User: A loop tyrosine stands out at this site on the endolytic peptidoglycan transglycosylase RlpA. How does the starting minibinder meet it?

Target: MFSPRMKFRQWAVLGTCLLAVVSCAKTETTNLHNTPPVLLNQHVKQQSGEIGKASYYADKYQGRKTASGQRYDKNKRTAAHRTLSFGTRVKVTNLANNKSVVVTINDRGPYSKGRIIDLSRSAFSAIGNTSSGILKVKVETLN

Starting binder: NLEKALKEFKKDFKITFSNMLEEYEEKKREASGDSLEEVREEFIENVEEFLKFTKKFLEKILASA

Model: Every structure and binding outcome here is a computed prediction, with nothing measured at the bench. That tyrosine, the target's Y111, lies against binder T16 and M20 from helix 1 and N46, E49 and F50 from helix 2. Nearby, the binder's D12, E22 and E26 pair with positively charged target side chains. This design is the first baseline.

User: What does K14R do in the binder's first helix?

Model: It is expected to make little difference. The pose shifts, but neither lysine nor arginine keeps a hold on the target, and the charge is the same. The baseline stands.

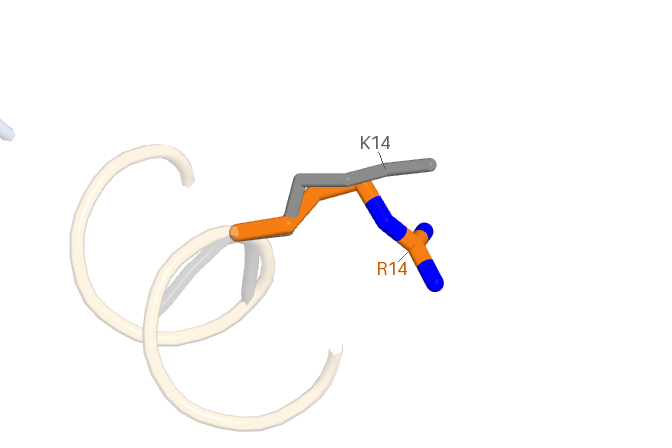
K14R is shown with the old side chain gray and the new one orange, with no target residue, otherwise blue, near enough to draw. Each close-up shows one of several predicted models, with close polar atoms joined by dashes; a bond that most other predictions lack is treated as absent in the text.

User: How about D12T, N46E, F50T and F53H together?

Model: This mutant is expected to hurt binding and is dropped. In the baseline, D12 forms a salt bridge with target R108, N46 and F50 meet target Y111, and F53 rests on target R82 and T83. The mutant cannot be placed reliably. Losing a charge pair and hydrophobic surface may explain that, but no single change can be blamed.

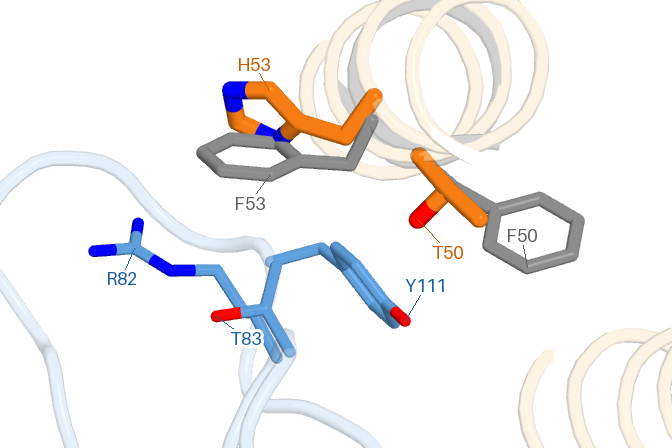
F53H and F50T are overlaid on the earlier pose beside target R82, T83 and Y111.

User: And E22P with F50P?

Model: The pair is expected to hurt. It removes E22's salt bridge to target R64 and F50's ring from target Y111, and no dependable pose emerges. Proline lacks a backbone amide hydrogen, so it may also disturb both helices.

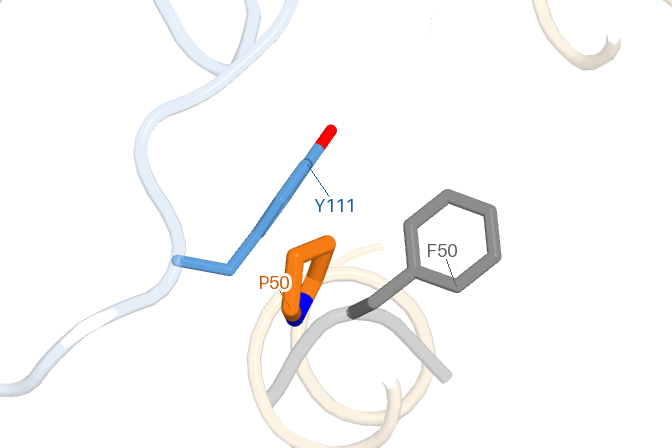
F50P is overlaid on the earlier pose beside target Y111.

User: What happens with E23V?

Model: Predicted binding stays about level, so the change is not kept. On helix 1, valine settles against target Y61, which glutamate only grazes. In the shifted pose, binder N19 gains contact with target R64 while binder E26 loses its salt bridge to that arginine, perhaps an even trade.

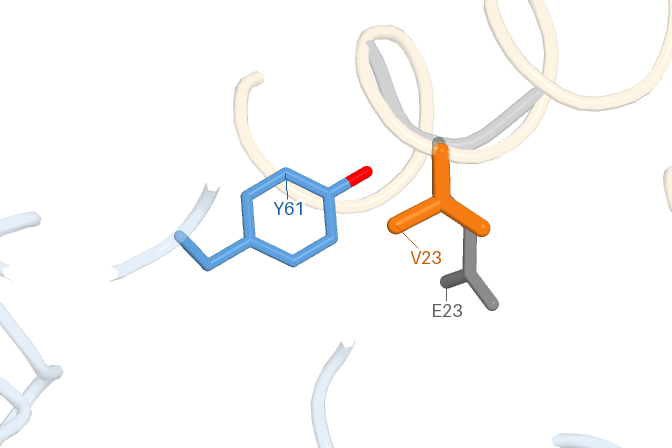
E23V appears beside target Y61.

User: Suppose E23V comes with N46E and K55R?

Model: That combination is expected to help, and it becomes the baseline. V23 again meets target Y61, and binder N19 reaches target R64. On helix 2, E46 lies against target Y111 as asparagine does, while position 55 has no lasting contact either way. Since E23V alone is neutral, one or both partners seem to matter. An extra acid might suit this basic site.

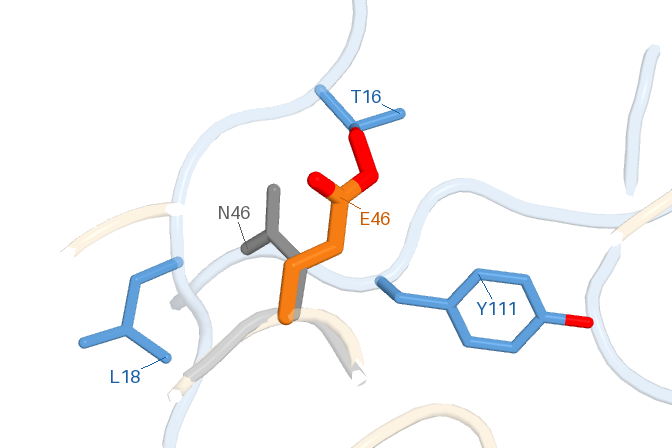
N46E is shown with the target's T16, L18 and Y111.

User: What does D12E do to that baseline?

Model: It is expected to help greatly and is carried forward. Either acid on helix 1 touches target F86 and forms a salt bridge with target R108, although glutamate packs less against that arginine. The pose moves, and binder I15 gains target T66. One extra methylene may let the charge pair hold while the helix seats better, though these modest differences hardly explain so large a gain.

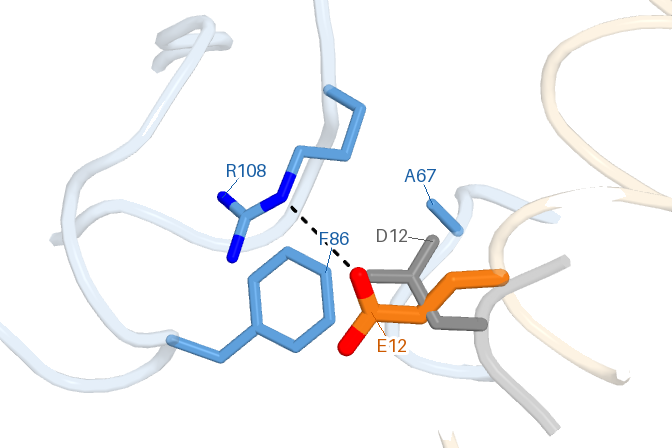
D12E appears among target A67, F86 and R108.

User: How do M20F and E22K fare?

Model: They are expected to hurt badly. F20 still meets target Y111, but K22 only brushes target R64, where glutamate makes a salt bridge. Binder T16 also leaves target Y111, and binder N19 loses its packing with target R64. Charge reversal is a plausible cause, though the bulkier ring at 20 could contribute.

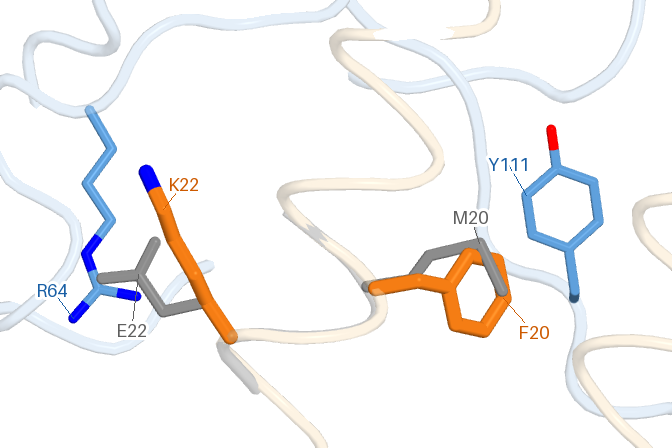
M20F and E22K are shown with target R64 and Y111.

User: What about E12V, T16M and E46Y?

Model: This mutant is expected to hurt severely, and its placement is uncertain. Valine cannot replace E12's salt bridge to target R108. The other changes alter two neighbours of target Y111, including E46, which hydrogen-bonds to target S112 in the baseline. Lost charge and crowding are both possible reasons.

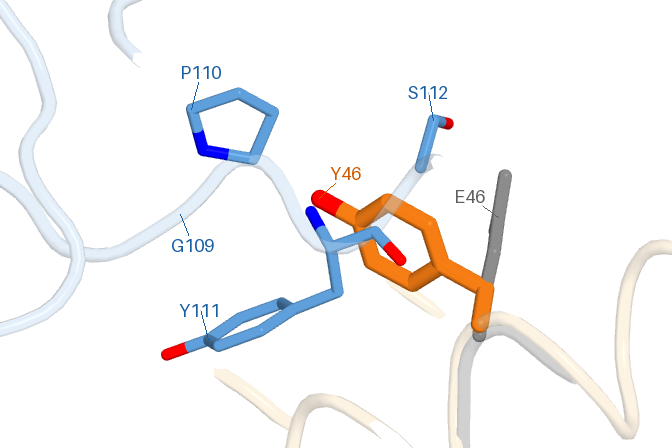
E46Y is overlaid on the earlier pose near target G109, P110, Y111 and S112.

User: And E22M by itself?

Model: Methionine there is expected to hurt. It lies against target Y61 and R64 but gives up the salt bridge to R64, and binder N19 loses its packing on that arginine. This single change suggests that nonpolar contact does not make up for the acid at 22.

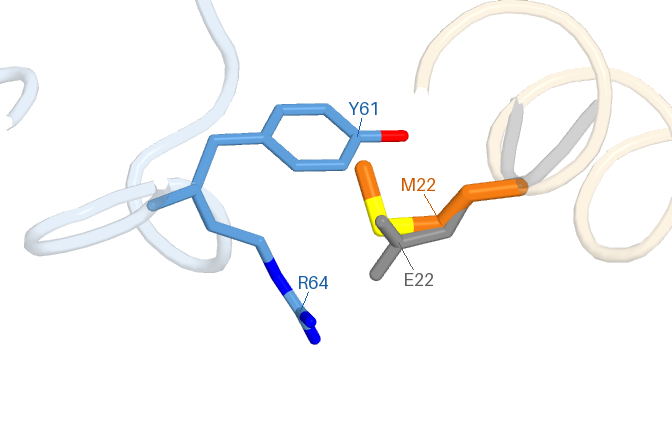
E22M appears beside target Y61 and R64.

User: What comes of I15D?

Model: It is expected to hurt a great deal. Isoleucine on helix 1 covers the target's K65, T66 and A67, whereas the aspartate mutant has no trustworthy pose. A short, charged side chain probably loses that packing and is costly to shield from water.

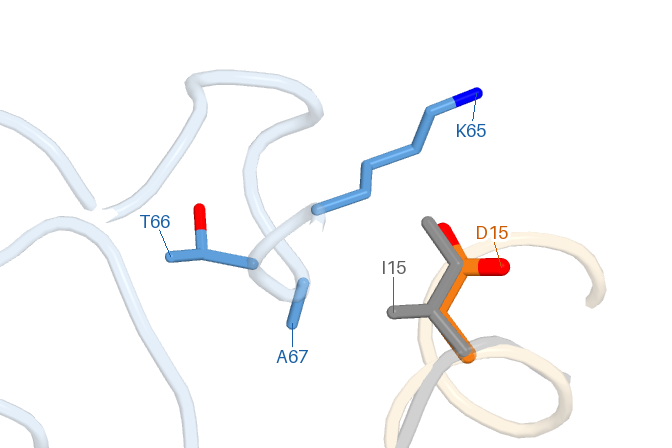
I15D is overlaid on the earlier pose at target K65, T66 and A67.

User: How does a mutant with K11I, N19L and T54R compare?

Model: The three are expected to hurt. L19 touches target Y61 but cannot make asparagine's hydrogen bond to the backbone of target K65. R54 brings positive charge near target R108, and I11 loses lysine's faint touch on target S68 and G69. Binder E26 also loses its hydrogen bond to target Y61, and binder E46 its packing on target Y111. The missing backbone bond and the repulsion are both suspects.

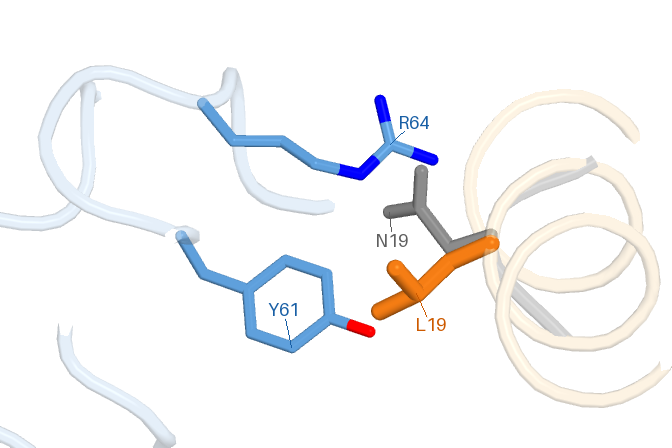
N19L is shown with target Y61 and R64.

User: What about E26D plus F57M?

Model: These are expected to help, and both join the baseline. The shorter D26 retains the salt bridge to target K60 and the hydrogen bond to target Y61. On helix 2, M57 just reaches target R108, where phenylalanine has no stable contact. Binder E22 adds packing against target Y61 as the pose adjusts. The fit may be closer, but neither change is isolated.

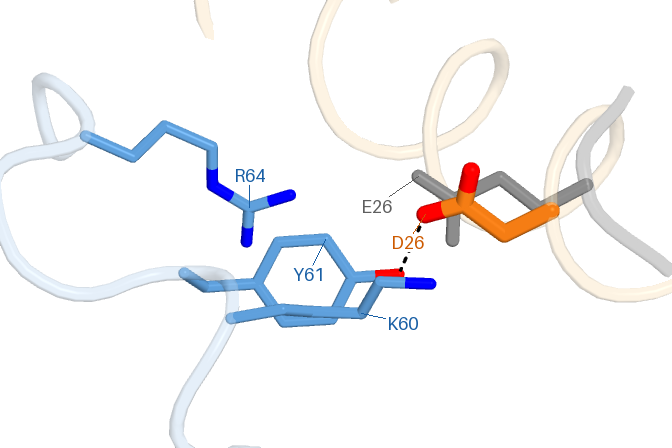
E26D appears with target K60, Y61 and R64.

User: What follows from K10R, S32G, F53V and T54S?

Model: The set is expected to help, making it the new baseline. V53 keeps target R82 and Y111 but lets go of T83. Binder E49 gains packing on target R82, and binder E46 trades its hydrogen bond with target S112 for packing. Helical positions 10 and 54 and loop position 32 make no persistent target contact before or after. A smaller residue at 53 may let helix 2 settle differently, though the credit belongs to the group.

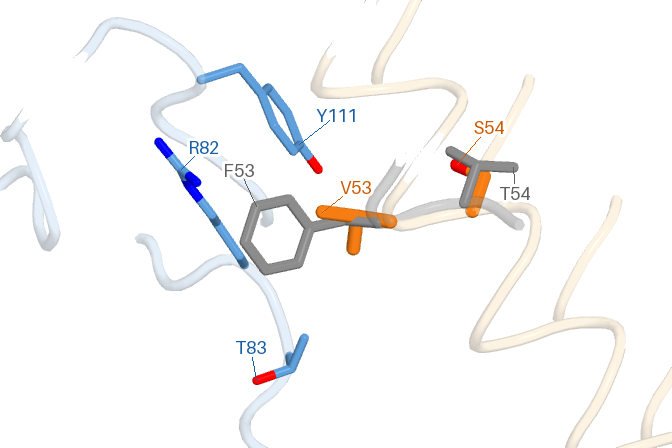
F53V and T54S are shown near target R82, T83 and Y111.

User: And R29K?

Model: No real effect is expected, so R29 stays. Both residues are positive, and neither engages the target steadily from this part of helix 1.

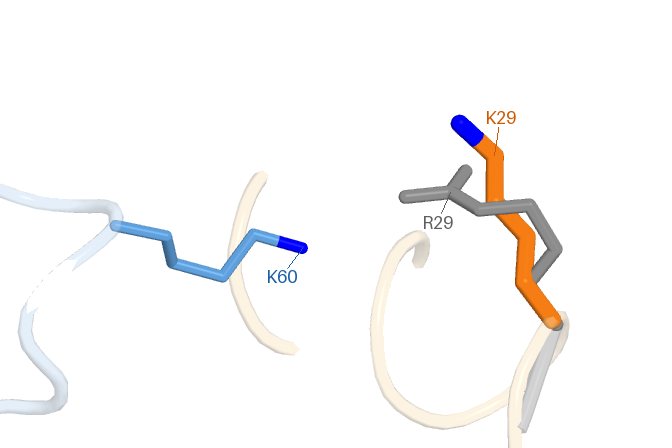
R29K is shown with target K60.

User: How do E22V, E46Y and F50I do?

Model: Together they are expected to hurt sharply. V22 touches target R64 without a salt bridge and leaves target Y61. Y46 and I50 both still meet target Y111, and Y46 even hydrogen-bonds to its backbone. Binder D26 gains packing on target K60, but binder T16 loses target R108 and binder M20 loses target Y111. The new contacts apparently cannot offset the lost acids and packing.

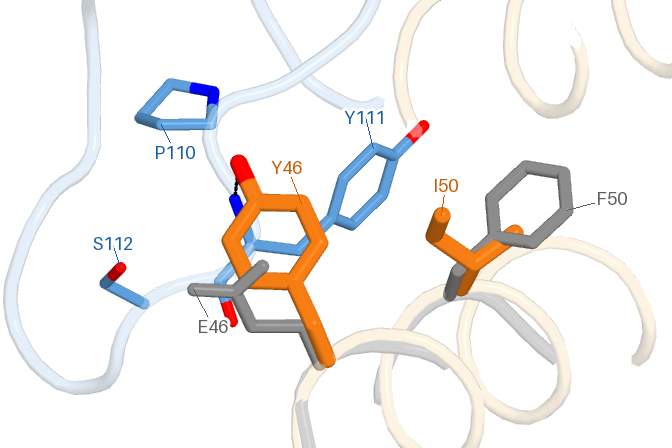
E46Y and F50I appear beside target P110, Y111 and S112.

User: What does I15L do?

Model: It is expected to be roughly neutral, and I15 remains. Leucine covers target K65 and A67 as isoleucine does. Binder E12 adds packing on target R108 and binder N19 a backbone hydrogen bond with target R64, without evident benefit. Hydrophobic character seems to matter more here than branching.

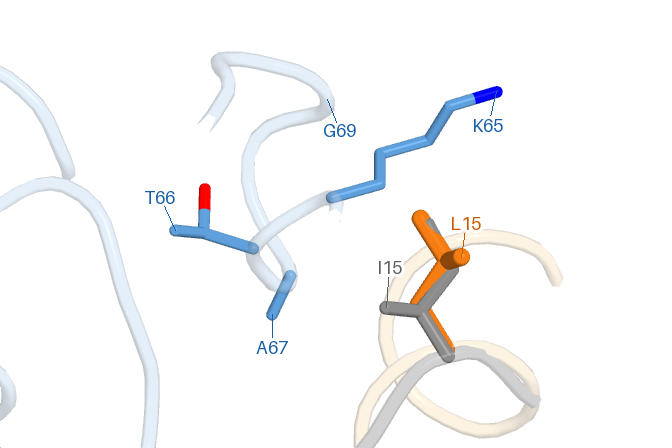
I15L is shown with target K65, T66, A67 and G69.

User: And I15L combined with D26N and F50Y?

Model: This mutant is expected to hurt. L15 behaves as before, and Y50 stays against target Y111. N26 keeps the hydrogen bond to target Y61 but loses the salt bridge to target K60. Since I15L alone is neutral, the lost charge at 26 or the added hydroxyl at 50 is the likelier cause.

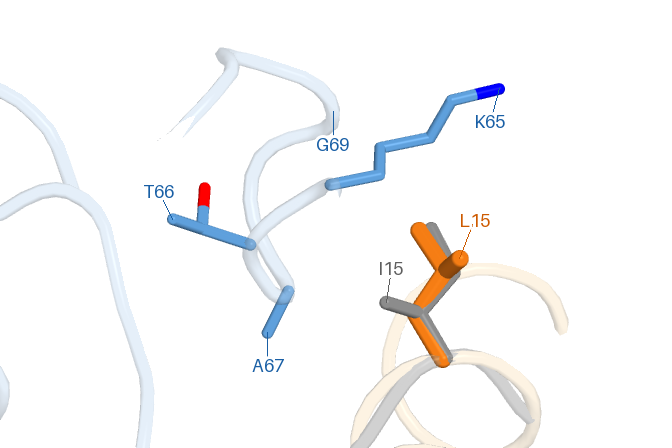
I15L in this mutant appears near target K65, T66, A67 and G69.

User: Which design comes out best overall?

Model: The one carrying K10R, D12E, E23V, E26D, S32G, N46E, F53V, T54S, K55R and F57M. It is predicted to bind far better than the start, with a confidently modelled interface.

Final binder: NLEKALKEFRKEFKITFSNMLEVYEDKKREAGGDSLEEVREEFIEEVEEFLKVSRKMLEKILASA

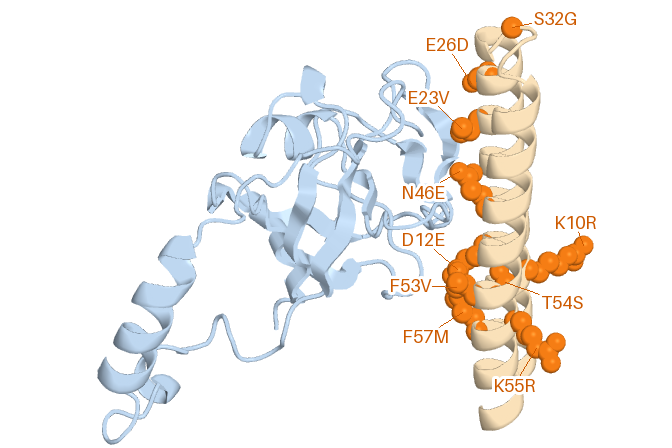
The final complex shows the target in pale blue and the binder in pale orange, with side chains that differ from the start as orange spheres.

User: What does this target want from a binder?

Model: The predictions favor acids facing its basic residues: binder E12 at target R108, E22 at target R64, D26 at target K60 and E49 at target R82. The clearest evidence is for glutamate over aspartate at 12 and over methionine at 22.

They also favor isoleucine or leucine at binder position 15, against target K65 and A67. The best design keeps N19 for its hydrogen bond to the target backbone, sets V23 against target Y61, and surrounds target Y111 with T16, M20, E46, E49, F50 and V53. Those preferences are less certain, since they rest mostly on contacts and grouped changes.

Avoid aspartate at binder position 15 and removing the acid at 22. Grouped changes also argue against removing the acids at 12 and 26, putting prolines in the helices, adding positive charges beside target arginines, and introducing new aromatic rings around target Y111.